Nanobody design against molybdopterin synthase sulfur carrier subunit

The target is the molybdopterin synthase sulfur carrier subunit from Actinomycetes.

Target sequence: MEPVRVRLFAAAREAAGTSETTAEVATLGDLLDDLMRRYEDLGPVLTRCSVLLDGTRTTDRATVIPAGGTVDVLPPFAGG

Starting nanobody, numbered sequentially along the chain: QVQLVESGGGSVQAGGSLRLSCAASGRTSSIKFMAWFRQAPGKERENVAVILLDTGGTYYAESVKGRFTISRDNAKNTVYLQMNSLKPEDTAVYYCAAYTEDSTSTGDWDYFGYWGQGTQVTVSS

Predicted starting complex, target first:
């Protein structure tokens, strides 16, 4: 299985302590669970994030992540 | 290190369309994504749309989904907001913003370090 590339921005990057990681997972739900297990401070932030799978916003935890796919984690942004 | 200039605002009747532009200059290679925000009188500024410059991935507020489209022209360092089916509720000052990898914030959710001066959009019924 080719690993999923995960990019973490803004508050998600700060909470994880890295801007990028990889995971060997099959679904969005497994990815989110994996990230929360590996990064203690990321769980509260993830509940508020938007997740893009290869550029498409994805919310269904059962969504299959293609091998080698890229997931971008974007926290919500307040203006100013 | 980054300057953003919005243009394309104006007045239009409900149901009409406008296209906003945001030209970036300076250290544009440091920008990871750009966004449009808006602020109506007496309201807090809100995010409207986000685009990741490397992949083209997008995110929209529910209130504009299906009506607004954010797009990019990386060769011109410019991001656009195509606004269709405009409603009076869309009346606001629209701001362009840029996120760079070196942005940080403690306790805040706002990581955009660079902002344009804003462009007024007025939608009359």
């Amino acid at each position: 299985m080719e690993p999923v590339r995960v990019r973490l921005f803004a508050a998600a990057r700060e909470a994880a302590g890295t801007s990028e990681t990889t995971a060997e997972v099959a679904t969005l739900g497994d990815l989110l669970d994996d990230l929360m297990r590996r990064y203690e401070d990321l769980g509260p932030v993830l509940t508020r994030c938007s997740v893009l799978l290869d550029g498409t916003r994805t919310t269904d935890r059962a969504t299959v992540i293609p091998a080698g796919g890229t997931v971008d984690v974007l926290p919500p942004f307040a203006g100013g | 290190q980054v300057q953003l200039v919005e243009s394309g605002g104006g007045s239009v009747q409900a149901g009409g369309s406008l296209r906003l532009s945001c030209a970036a200059s300076g250290r544009t290679s440091s920008i990871k994504f750009m966004a449009w925000f808006r602020q109506a009188p007496g309201k807090e500024r809100e995010n409207v749309a986000v685009i990741l410059l490397d992949t083209g991935g997008t995110y929209y507020a529910e209130s504009v989904k299906g009506r607004f489209t954010i797009s990019r022209d990386n060769a011109k360092n410019t991001v656009y907001l195509q606004m269709n089916s405009l409603k009076p509720e869309d009346t606001a000052v629209y701001y362009c913003a840029a996120y760079t990898e070196d942005s940080t914030s403690t306790g805040d959710w706002d990581y955009f370090g660079y902002w344009g001066q804003g462009t007024q959009v007025t939608v009359s019924s």

All structures here are predictions, and every change in binding is computed from them rather than measured.

Trial 1 makes two replacements in the binder's CDR2, T to S at position 55 and G to S at position 57. Predicted binding is reduced. T55 only grazes target R7 and D72, and G57 grazes target L52 and G55. Each serine keeps just one of these marginal contacts, and binder F33 and F37 lose packing on target L74 and F77, respectively. The starting design remains the running best.

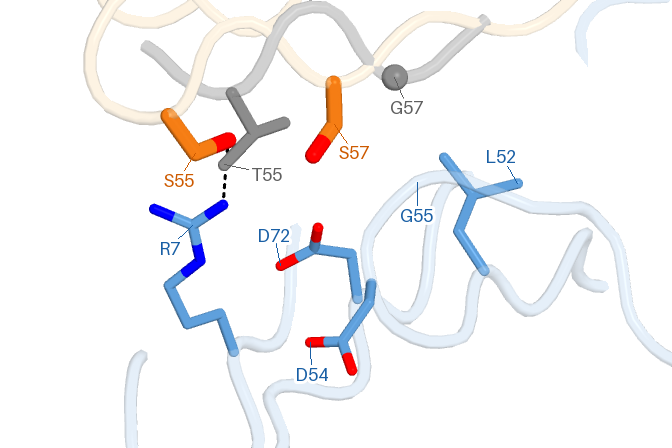
T to S at position 55 and G to S at position 57 near target R7, L52, G55 and D72, with old side chains gray, new ones orange and target residues blue. Dashes in these pictures mark polar contacts in a single prediction; the description keeps to bonds found in a majority of the models.

Trial 2 changes Y to N at position 111 and F to R at position 112, in CDR3, and predicted binding is greatly reduced. Y111 had rested on target A10, A11 and E14, and F112 on target F77. The variant cannot be placed on the target with confidence, plausibly because two packing rings give way to polar groups at once. Neither replacement is kept.

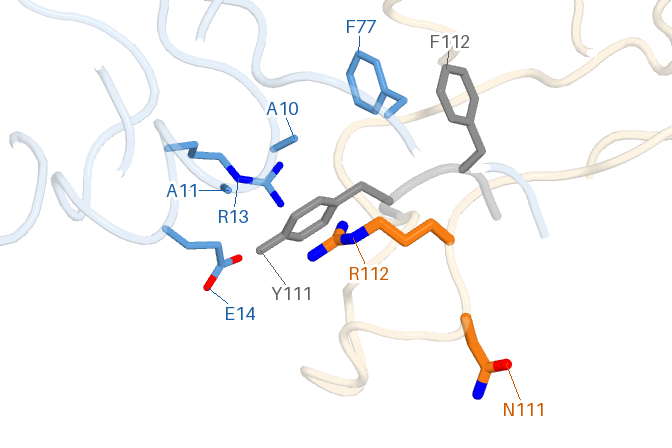
Y to N at position 111 and F to R at position 112, laid onto the earlier pose beside target A10, A11, E14 and F77.

In trial 3, F to L at position 33 in CDR1 improves predicted binding. Leucine packs against the same target residues as phenylalanine did: F9, L74 and F77. A smaller, more flexible side chain may fit this hydrophobic patch more easily, though the contacts do not show why, and binder E101 even loses its salt bridge to target R13. L33 joins the running best.

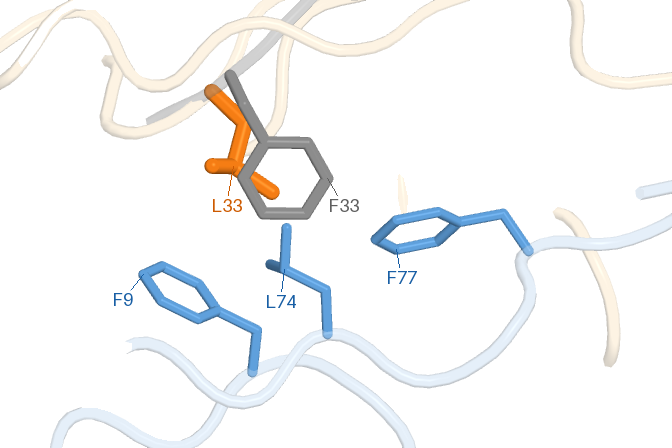
F to L at position 33, with target F9, L74 and F77.

Trial 4 combines K to E at position 32 in CDR1 with Y to Q at position 59 in CDR2. Predicted binding is improved. K32 only brushed target F9, whereas E32 packs on it and forms a salt bridge with target R13, putting a negative charge where a positive one had been. Y59 lay against target S50. Q59 keeps that contact, reaches target L74, and hydrogen bonds to S50 and the backbone of P75. Either replacement could be responsible, and both are carried forward.

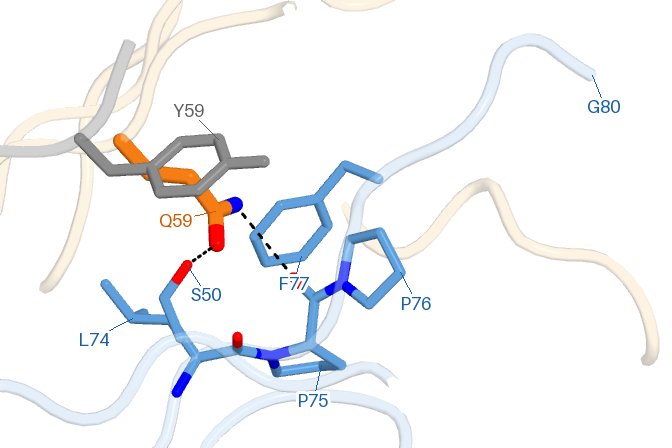
Y to Q at position 59, with target S50, L74, P75 and F77.

Trial 5 returns Q to Y at position 59 and changes Y to E at position 111, which sharply reduces predicted binding. Y59 lies on target S50 and R57 without glutamine's hydrogen bonds. E111 has no stable contact, whereas Y111 both packed on the target and hydrogen bonded to its E14. Repulsion between the glutamates may contribute, but the effects of the two replacements cannot be separated. Both are dropped.

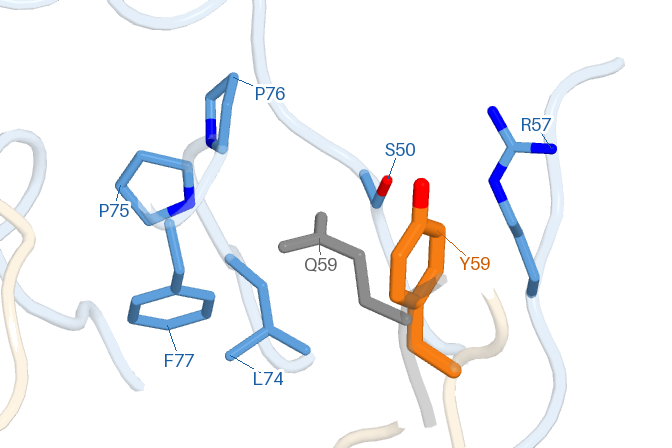
Q to Y at position 59, with target S50, R57, L74 and P75.

Trial 6 makes the single replacement Y to G at position 111, and predicted binding is again greatly reduced. Glycine has no side chain to cover target A10 and A11 or to reach E14. The pose shifts, and target F77 trades binder L33 and F112 for Q59 and A61. This suggests that the tyrosine helps hold the whole nanobody in position, and Y111 stays.

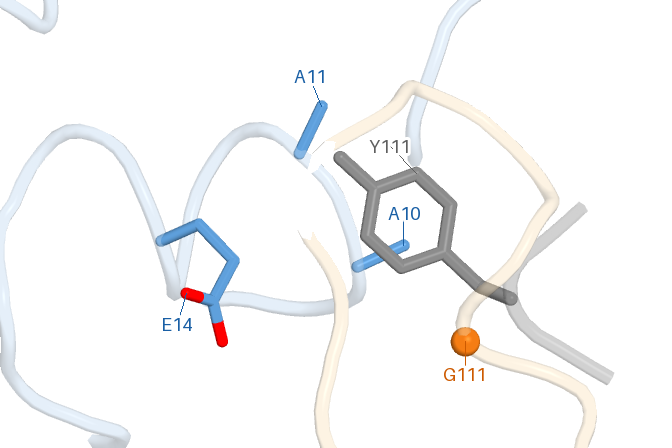
Y to G at position 111, with target A10, A11 and E14.

With Y to F at position 111 in trial 7, predicted binding is strongly reduced. Only the hydroxyl is removed, yet the ring now lies on target A10 and P75, leaving A11 and E14. Binder L33 and F112 again lose target F77. An aromatic ring alone appears insufficient, and the hydrogen bond to E14 probably sets where the ring sits. The tyrosine is retained.

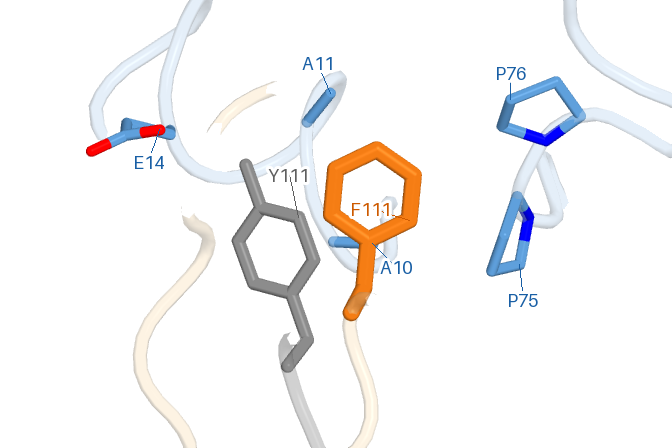
Y to F at position 111, with target A10, A11, E14 and P75.

Trial 8 tests G to S at position 57 alone. Predicted binding is reduced, so this replacement may also account for the result of trial 1. The serine packs on target G55, where the glycine lightly touched both G55 and L52 of the target. These contacts do not explain the loss, although CDR2 may need the backbone freedom of glycine. G57 stays.

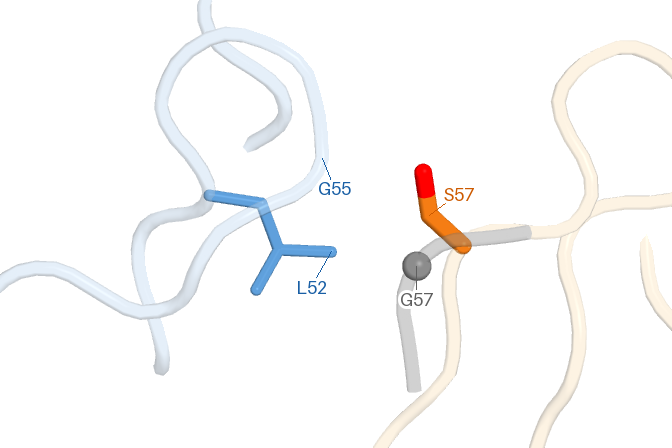
G to S at position 57, with target L52 and G55.

In trial 9, F to L at position 112 reduces predicted binding by a large margin. Phenylalanine packed on target F77, while leucine finds no lasting contact. Binder W109 picks up F77, but binder L33 loses both it and target L74. The larger ring seems necessary to reach F77 and support the packing around it, and the running best keeps F112.

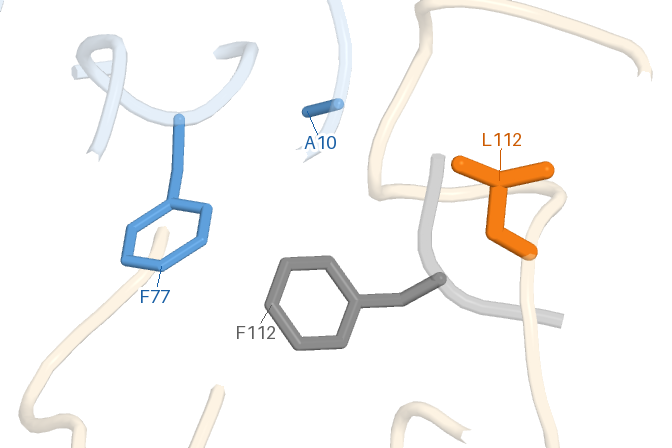
F to L at position 112, with target A10 and F77.

Trial 10 changes T to S at position 100 in CDR3 and leaves predicted binding essentially unchanged. The threonine only skimmed target R13, and the serine makes no consistent contact. A backbone hydrogen bond from binder S105 to target E14 also disappears, at little apparent cost. The replacement is not adopted.

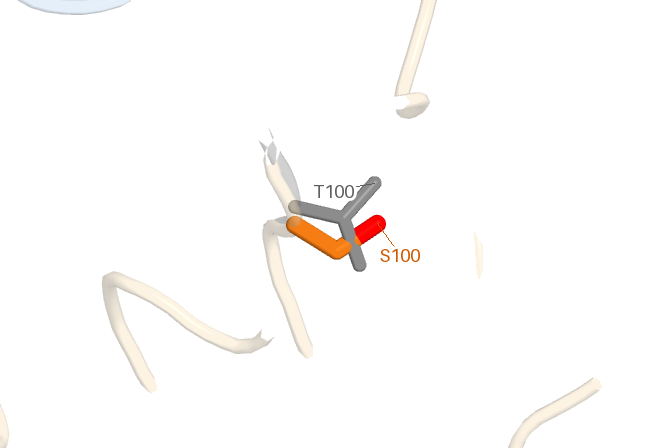
T to S at position 100, with no target residue close enough to be drawn.

Trial 11 changes L to I at position 52 in CDR2, and predicted binding is improved. Both side chains pack on F9, D72 and L74 in the target's strands. Isoleucine branches closer to the backbone and may fit this surface more snugly, but the unchanged partners leave the reason open. I52 enters the running best.

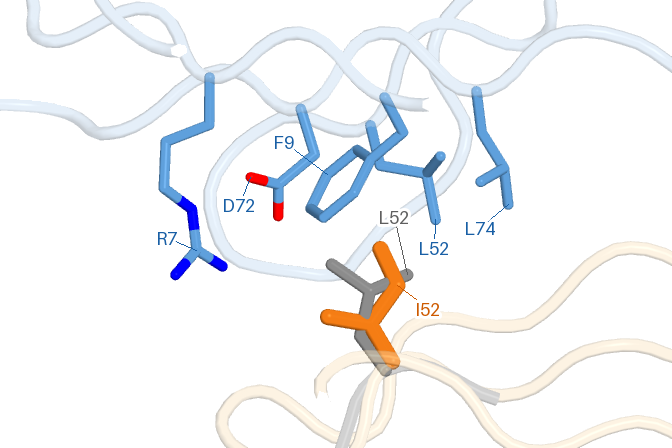
L to I at binder position 52, with target F9, D72 and L74.

For E to Y at position 32, in trial 12, predicted binding is greatly reduced. Tyrosine still packs on target F9 but cannot form the salt bridge with R13. The pose moves, taking binder L33 off target F77 and I52 off F9, and breaking the bond from Q59 to the backbone of target P75. The negative charge appears to matter, although tyrosine's bulk may also interfere. E32 is kept.

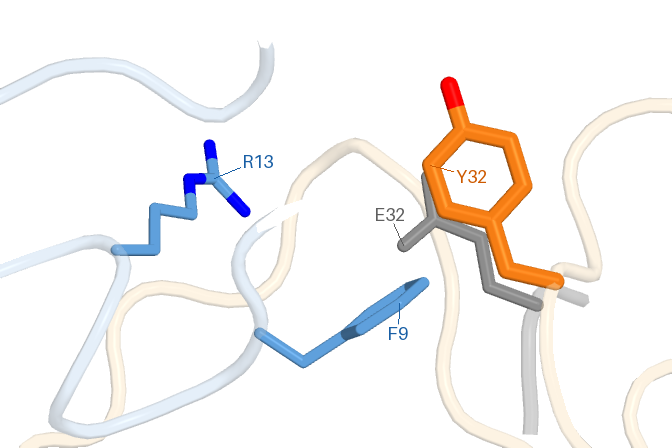
E to Y at position 32, with target F9 and R13.

Trial 13 pairs T to A at position 58 in CDR2 with G to S at position 107 in CDR3. Predicted binding is about the same. Alanine, like threonine, only grazes target L52 and G55, and position 107 has no regular partner before or after. Both sites seem peripheral, and neither replacement is carried forward.

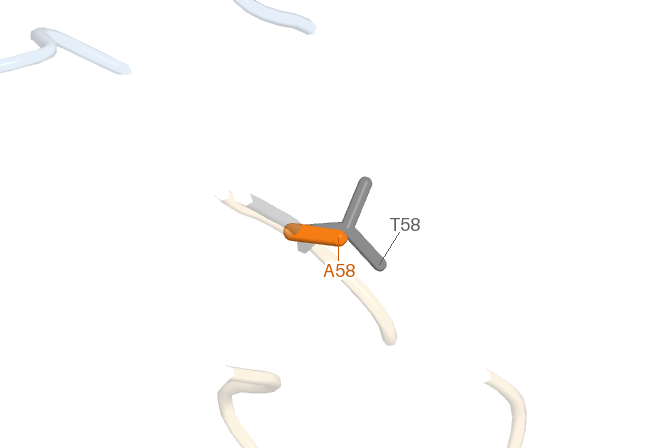
T to A at position 58, with no target residue near enough to be drawn.

Trial 14 makes I to A at position 52 and T to I at position 58, and predicted binding is reduced. Alanine gives up the packing on target F9, D72 and L74 for faint contact with R7 and D72. Position 58 stays marginal, so the shortened side chain at 52 is the likelier cause, though it is not tested alone. Both replacements are discarded.

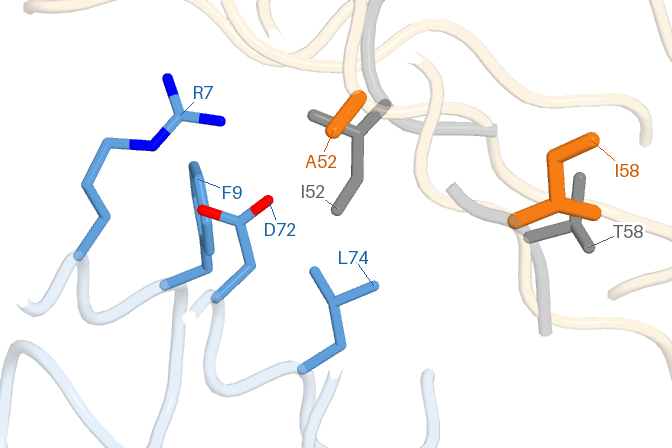
I to A at position 52 and T to I at position 58, with target R7, F9, D72 and L74.

In trial 15, Y to R at position 111 greatly reduces predicted binding. Arginine could in principle pair with target E14, but it makes no stable contact. The pose shifts, pulling binder L33 off target L74 and F77, and I52 off F9. A complementary charge seems to be no substitute for a ring and hydroxyl together, and Y111 remains.

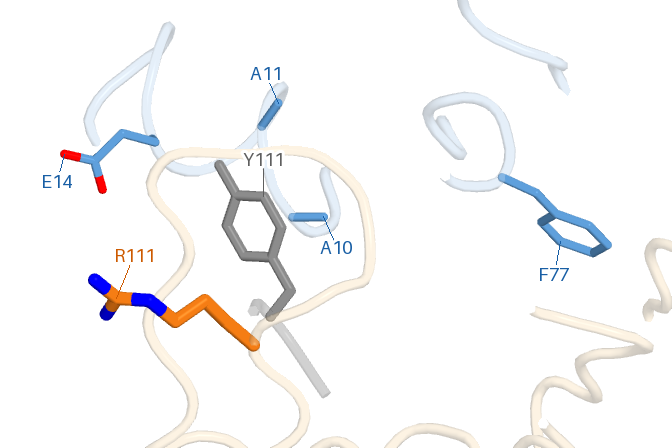
Y to R at position 111, with target A10, A11, E14 and F77.

Trial 16 combines I to F at position 52 with Y to L at position 99 in CDR3. Predicted binding is strongly reduced. F52 keeps isoleucine's partners and adds target L52. L99, however, loses all that the tyrosine provided: packing on target A10 and R13, and hydrogen bonds to R13 and the A10 backbone. That loss is the more obvious explanation, but crowding by F52 cannot be excluded. Neither replacement is kept.

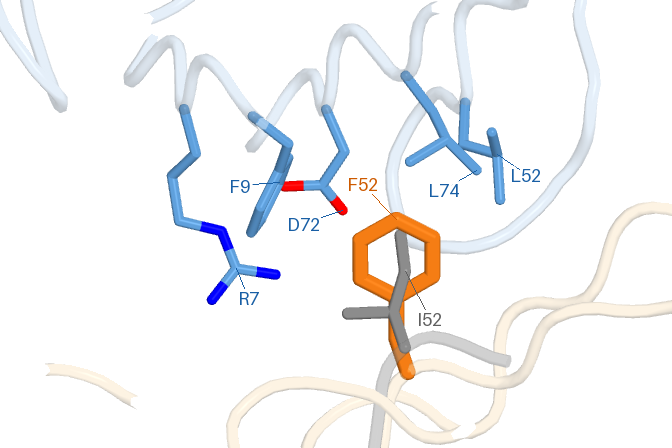
I to F at binder position 52, with target F9, L52, D72 and L74.

Trial 17 changes T to I at position 55 and W to D at position 109 in CDR3, and predicted binding is improved. T55 made only glancing contacts, whereas the larger, nonpolar I55 packs on target D54, G55 and T70. W109 by now only grazed target A78, while D109 forms a backbone-to-backbone hydrogen bond with it. Binder framework residue R45 also gains a hydrogen bond to the backbone of target G79. Removing the bulky ring may let the target's tail settle closer, but the credit cannot be divided. Both replacements are kept.

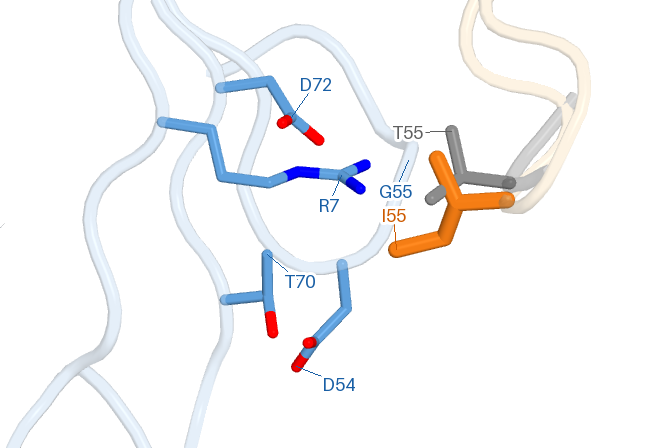
T to I at position 55, with target D54, G55 and T70.

The best design overall comes from trial 17 and carries E32, L33, I52, I55, Q59 and D109. Its predicted binding is greatly improved over the start, and its interface is modelled with confidence.

Final sequence: QVQLVESGGGSVQAGGSLRLSCAASGRTSSIELMAWFRQAPGKERENVAVIILDIGGTQYAESVKGRFTISRDNAKNTVYLQMNSLKPEDTAVYYCAAYTEDSTSTGDDDYFGYWGQGTQVTVSS

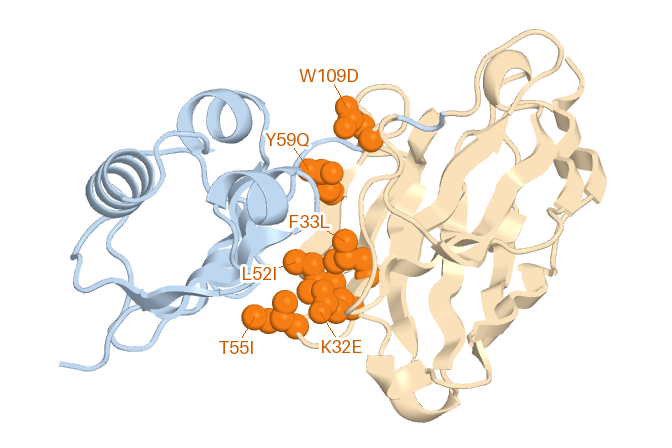
The final complex, with the target pale blue, the binder pale orange and the side chains that differ from the start as orange spheres.

Against this target, the predictions favor hydrophobic cover for F9, L74 and F77, supplied by binder L33, I52 and F112. Around target A10, R13 and E14, they favor side chains that both pack and make polar bonds: an acid at binder position 32, tyrosine at 111 and probably tyrosine at 99. Glutamine at 59 suits target S50 and the P75 backbone. Isoleucine at 55 and aspartate at 109, favored as a pair, extend the interface toward target T70 and the tail.

The predictions disfavor replacing binder Y111, even with phenylalanine, as well as leucine at 112, tyrosine at 32, serine at 57 and probably alanine at 52. Small replacements at 58, 100 and 107 make little predicted difference.